# Designing a minibinder for a Bradyrhizobium DUF3892 protein

The target is a DUF3892 domain-containing protein from Bradyrhizobium.

Target sequence: MAKRVRIRCINKTDRRSAHERIKNVGGLNSDGTRWKLSVKKTIRNLESREWEYYVEESGVTVEVIVATDGRHKYIKTTVDRIQPDNLLSLPEFP

Starting binder: NDYANMTEEQLDELAFYVDDIYDLALRYARESGSEDSEEVQRLRAFWDRFMDPDWWPSAEELRELRRLLRILRRRAERARAAAQ

Every structure and outcome here is a computed prediction, and none has been confirmed by experiment.

1. Is changing the binder's E to Q at position 8 and F to W at position 16 favourable or unfavourable? In the starting design, our first reference, both lie on helix 1: E8 forms salt bridges with target K41 and R44, and F16 rests against target N24, K36, L37 and S38. The prediction is unfavourable. The mutant cannot be placed reliably on the target, perhaps because glutamine lacks the charge or tryptophan is too bulky.

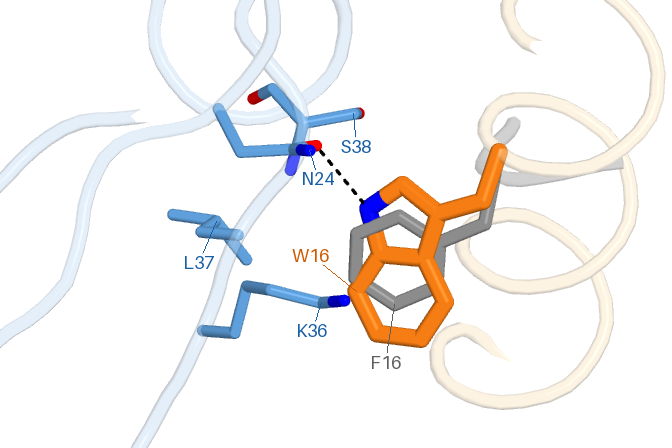
F to W at position 16, with the old side chain gray, the new one orange, and target N24, K36, L37 and S38 blue. Dashes in these pictures mark polar contacts in a single prediction; the description keeps to bonds found in a majority of the models.

2. Would D to E at position 19, D to P at position 23 and W to G at position 56 help or hurt? Both aspartates meet target R15 and K23, while W56, in a loop, lies against target K40 and K41. The changes are predicted to hurt badly, leaving no clear binding mode. Proline may disrupt helix 1, and glycine removes a broad packing surface.

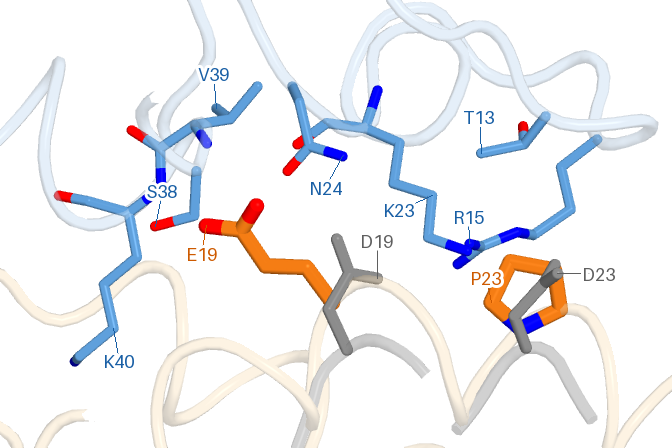
D to E at position 19 and D to P at position 23, laid onto the earlier pose, with target residues including R15, K23 and N24.

3. What is the effect of D to M at position 20, R to L at position 30 and R to E at position 44? Binder D20 pairs with target K23, binder R30 pairs with target D14, and the binder's own R44, on helix 2, grazes target E20. Predicted binding suffers. The new contacts are uncertain, but giving up two salt bridges is a plausible cause.

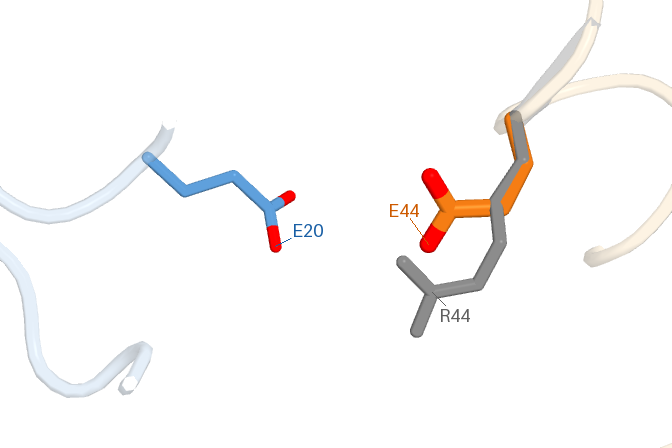
R to E at binder position 44, laid onto the earlier pose, with target E20.

4. Are D to S at position 12, D to S at position 19 and L to N at position 26 favourable? Along helix 1, D12 forms a salt bridge with target K41, D19 forms one with target R15, and L26 leans on that arginine. The set is computed to be unfavourable. No dependable pose emerges, and these neutral polar groups probably replace neither the charges nor leucine's packing.

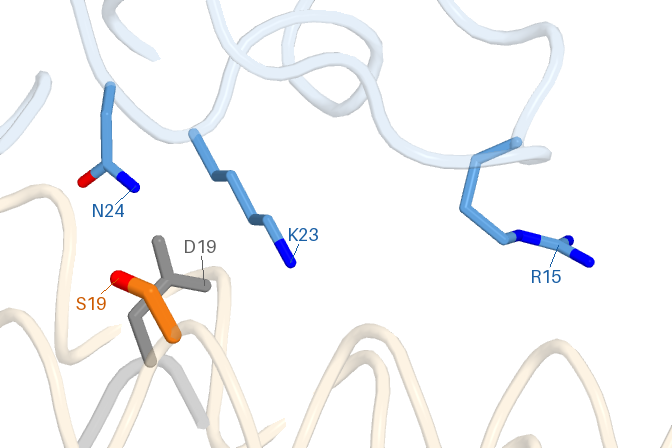
D to S at position 19, with target R15, K23 and N24.

5. Would D to E at both positions 19 and 23 help or hurt? Binder D19 pairs with target R15 and touches K23, while binder D23 pairs with both. The changes are predicted to help greatly, and this mutant becomes the reference. E19 lies along target K23 and hydrogen-bonds to target N24. E23 keeps the K23 bridge but approaches the like-charged target D14. Longer reach may explain the gain, though this mutant cannot separate the two changes.

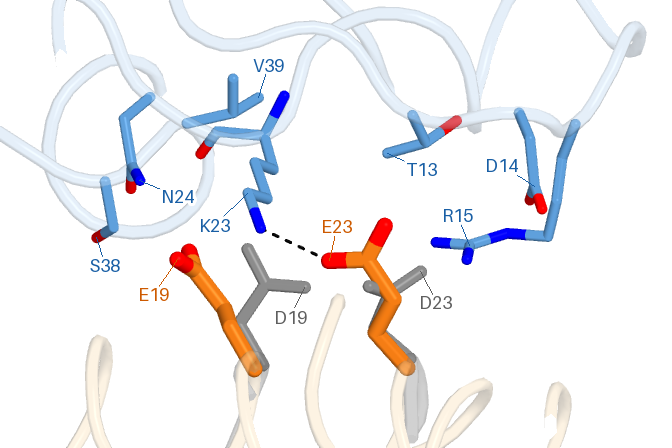
D to E at positions 19 and 23, with target residues including D14, R15, K23 and N24.

6. How does F to Q at position 50 affect binding? F50, on helix 2, packs against target K40 and shares a backbone hydrogen bond with it. Modelled binding suffers severely, and the binder's placement becomes uncertain. Glutamine offers the same backbone, so the likely loss is the ring, which suits the hydrocarbon stem of a lysine.

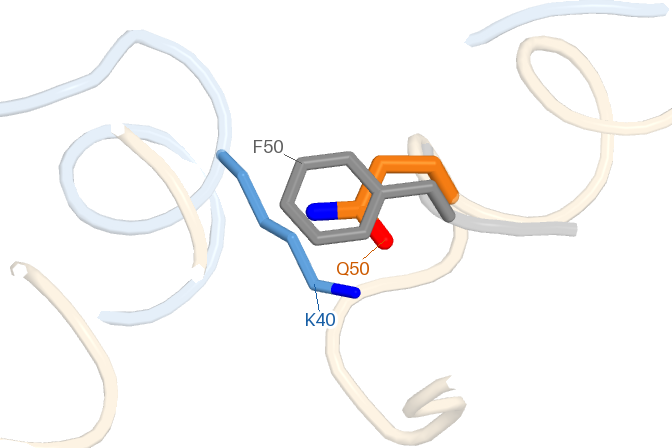
F to Q at position 50, with target K40.

7. Is P to A at position 53 favourable or unfavourable? This loop proline sits against target I43 and R44. The prediction is favourable, and A53 joins the reference. It makes a backbone hydrogen bond to target K40, while binder M51 gains packing with target V39 and K40, and binder E23 with target K23. Removing proline's constraint may let the loop settle more snugly.

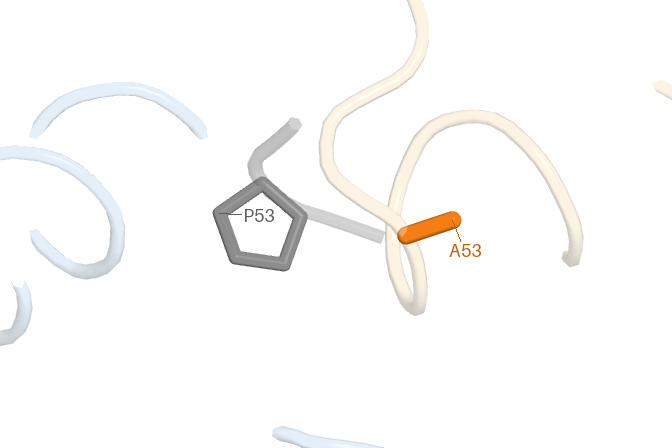
P to A at position 53, with the old binder laid onto the new pose and no target residue near enough to draw.

8. Would D to N at position 2 and E to D at position 23 help or hurt? D2 has no lasting target contact, and E23 now bridges target R15 and K23. Neither, really: predicted binding is about the same, so the reference stays. N2 remains unengaged and D23 keeps both bridges. Either acid seems to serve here, which hints that E19 drove the gain in mutant 5.

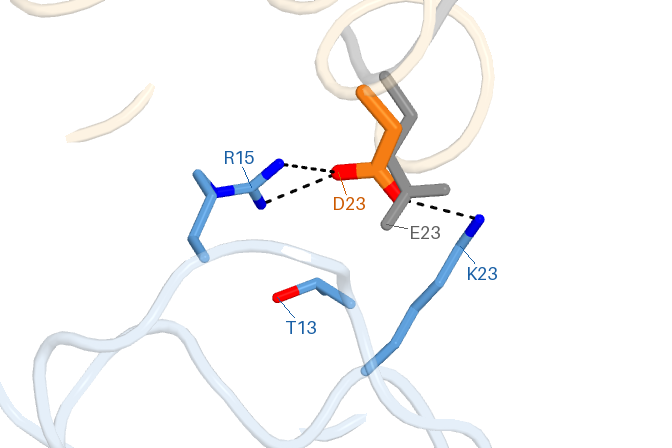
E to D at position 23, with target T13, R15 and K23.

9. What do F to I at position 16 and R to H at position 30 do to binding? F16 covers target N24, K36, L37 and S38, and R30 pairs with target D14. Binding is expected to suffer greatly. I16 reaches only K36, and H30 finds no steady partner. A branched side chain probably cannot cover this patch as a flat ring does, though the lost salt bridge may also matter.

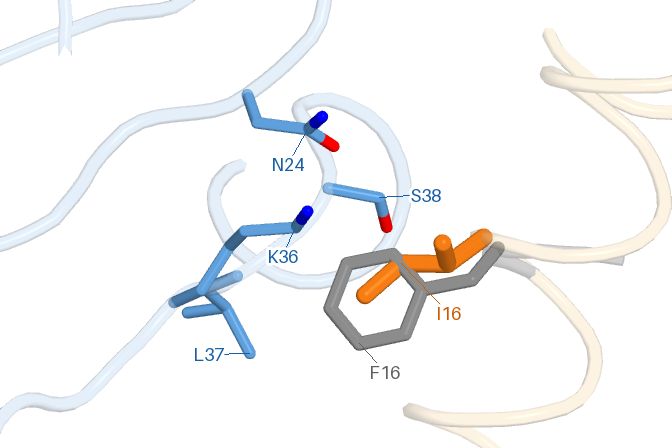
F to I at position 16, with target N24, K36, L37 and S38.

10. Is R to F at binder position 44 favourable? In the reference, this helix 2 arginine makes no consistent contact with the target. The change is predicted to be unfavourable. The new ring only brushes target R15, and the contacts do not explain the decline.

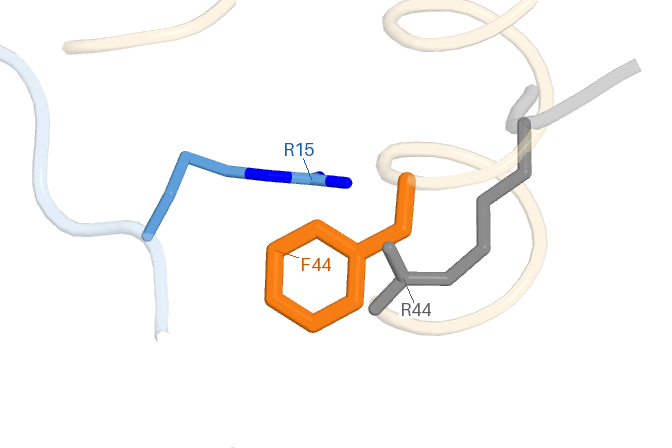
R to F at binder position 44, with target R15.

11. Would E to D at position 23, D to E at position 48 and D to S at position 52 help or hurt? E23 bridges target R15 and K23. On helix 2, D48 touches target H72, and D52 hydrogen-bonds to target H72 and the K73 backbone. The changes help predicted binding, and all three enter the reference. D23 keeps its bridges, E48 reaches target R71 as well as H72, and S52 makes only glancing contact. Binder M51 adds packing with H72 and a backbone-to-backbone hydrogen bond with K73, and binder A15 meets target K40. Since position 23 looked indifferent earlier, a better fit around 48 and 52 is the likelier cause.

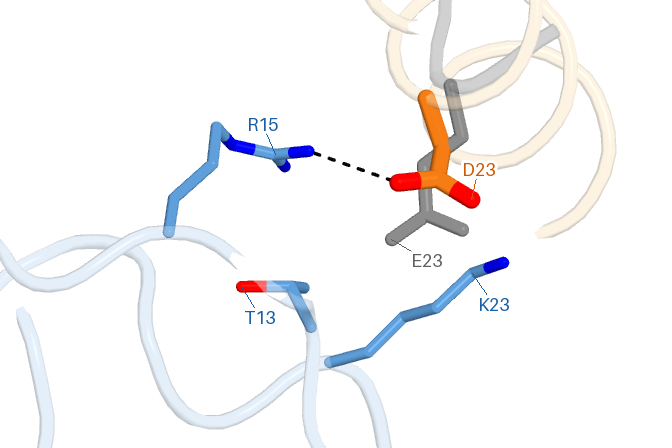
E to D at position 23, with target T13, R15 and K23.

12. What is the effect of Y to K at position 22, D to E at position 23 and E to F at position 48? Y22 rests on target R15, D23 bridges target R15 and K23, and E48 lies against target R71 and H72. Computed binding suffers heavily, with no trustworthy pose. Glutamate has already worked at 23, so suspicion falls on placing a lysine beside R15 or losing the acid beside R71.

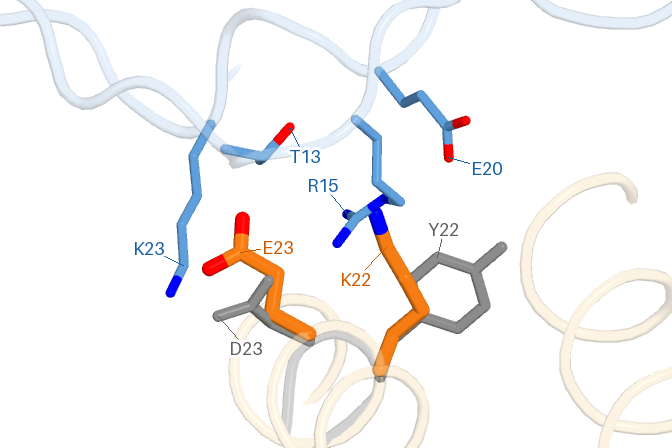
D to E at position 23 and Y to K at position 22, laid onto the earlier pose, with target T13, R15, E20 and K23.

13. Are D to S at position 23 and M to Q at position 51 favourable or unfavourable? D23 pairs with target R15 and K23, while M51 nestles among target V39, K40 and H72 and bonds to the K73 backbone. The prediction is strongly unfavourable. S23 manages only a hydrogen bond to R15, and Q51 merely skims the target. Lost charge pairing and lost hydrophobic packing could both contribute.

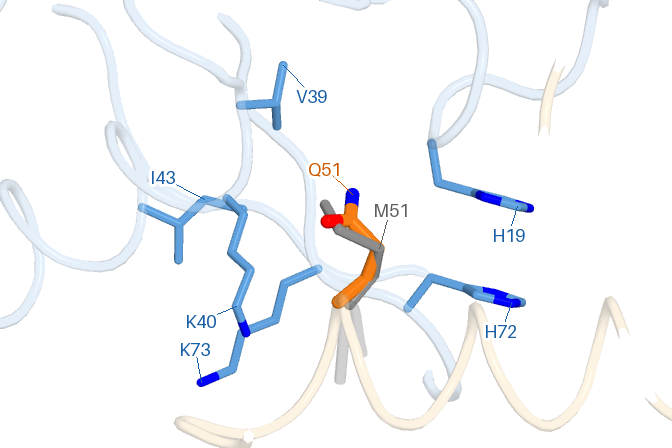
M to Q at position 51, with target residues including V39, K40, H72 and K73.

14. Would F to G at position 16, F to E at position 50 and S to I at position 52 help or hurt? F16 covers the patch around target L37, F50 holds target K40, and S52 grazes target R71 and K73. They are predicted to hurt a great deal, and no convincing complex forms. Losing both rings is the likely reason, in line with earlier changes at 16 and 50.

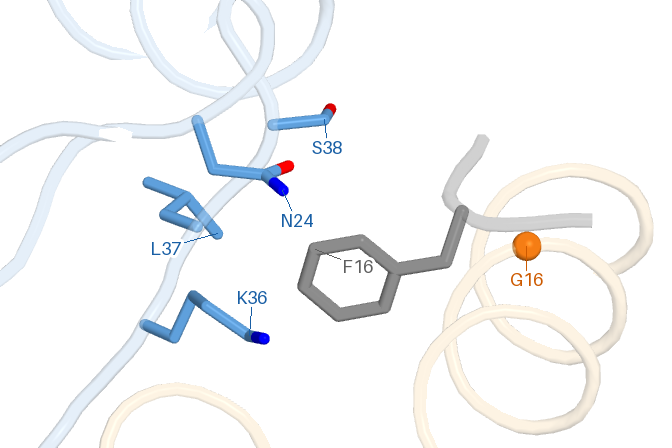
F to G at position 16, with target N24, K36, L37 and S38.

15. How does binding respond to A to I at position 15, E to H at position 19 and Y to F at position 22? A15 touches target K40, E19 meets target K23 and N24, and Y22 leans on target R15. Predicted binding suffers sharply, and the pose is unresolved. Isoleucine may crowd K40, histidine gives up an acid beside K23, and tyrosine's missing hydroxyl could also count.

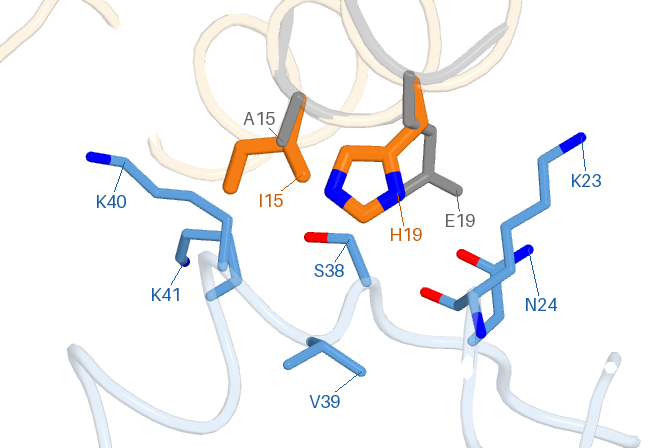
E to H at position 19 and A to I at position 15, laid onto the earlier pose, with target residues including K23, N24 and K40.

16. Are Y to M at position 22 and F to H at position 50 favourable? These rings lie against target R15 and K40, respectively. The pair is modelled as very unfavourable, with no reliable contacts to inspect. Histidine, like glutamine before it, may be too polar for position 50, although methionine could share the blame.

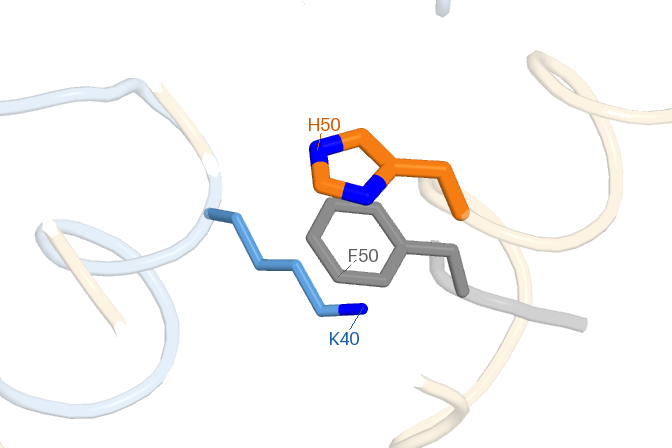
F to H at position 50, with target K40.

17. Would W to D at position 56 help or hurt? This loop tryptophan lies across target K40 and K41. The change is predicted to hurt severely, leaving the binder without a well-defined position. An acid might seem a natural partner for two lysines, but this site appears to need a broad surface against their stems, which glycine also lacked.

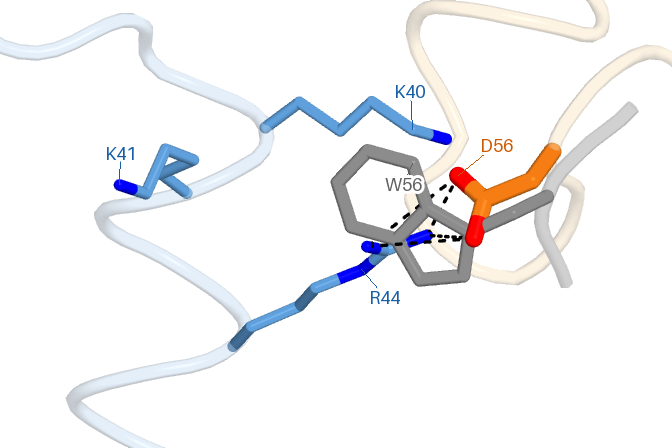
W to D at position 56, with target K40, K41 and R44.

The best design overall is mutant 11, with a confidently modelled interface and far better predicted binding than the start. It carries D to E at positions 19 and 48, D to S at position 52 and P to A at position 53.

Final binder: NDYANMTEEQLDELAFYVEDIYDLALRYARESGSEDSEEVQRLRAFWERFMSADWWPSAEELRELRRLLRILRRRAERARAAAQ

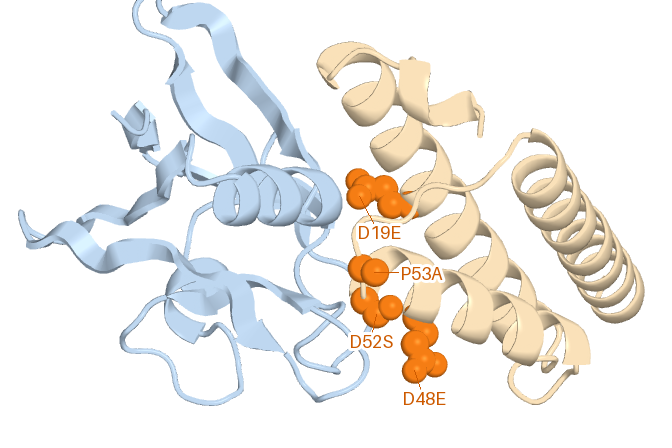
The final complex, with the target pale blue, the binder pale orange and side chains that differ from the start as orange spheres.

What does this target want? The predictions favour a binder that meets its lysines and arginines in two ways, with acids for their charged tips and nonpolar surfaces for their stems. The clearest cases are binder F50 and W56 around target K40 and K41, where single polar replacements are very costly. Combined changes also support F16 on the patch around target L37, M51 beside target V39, and Y22 and L26 against target R15.

On helix 1, the favoured design keeps acids at 8, 12, 19, 20 and 23, with glutamate apparently preferred at 19 and either acid acceptable at 23, while R30 faces target D14. Around the end of helix 2, the predictions favour alanine over proline at 53, and E48 together with S52. They argue against removing the packing rings, neutralising the salt bridges or, more tentatively, putting proline in helix 1 or a positive charge beside target R15.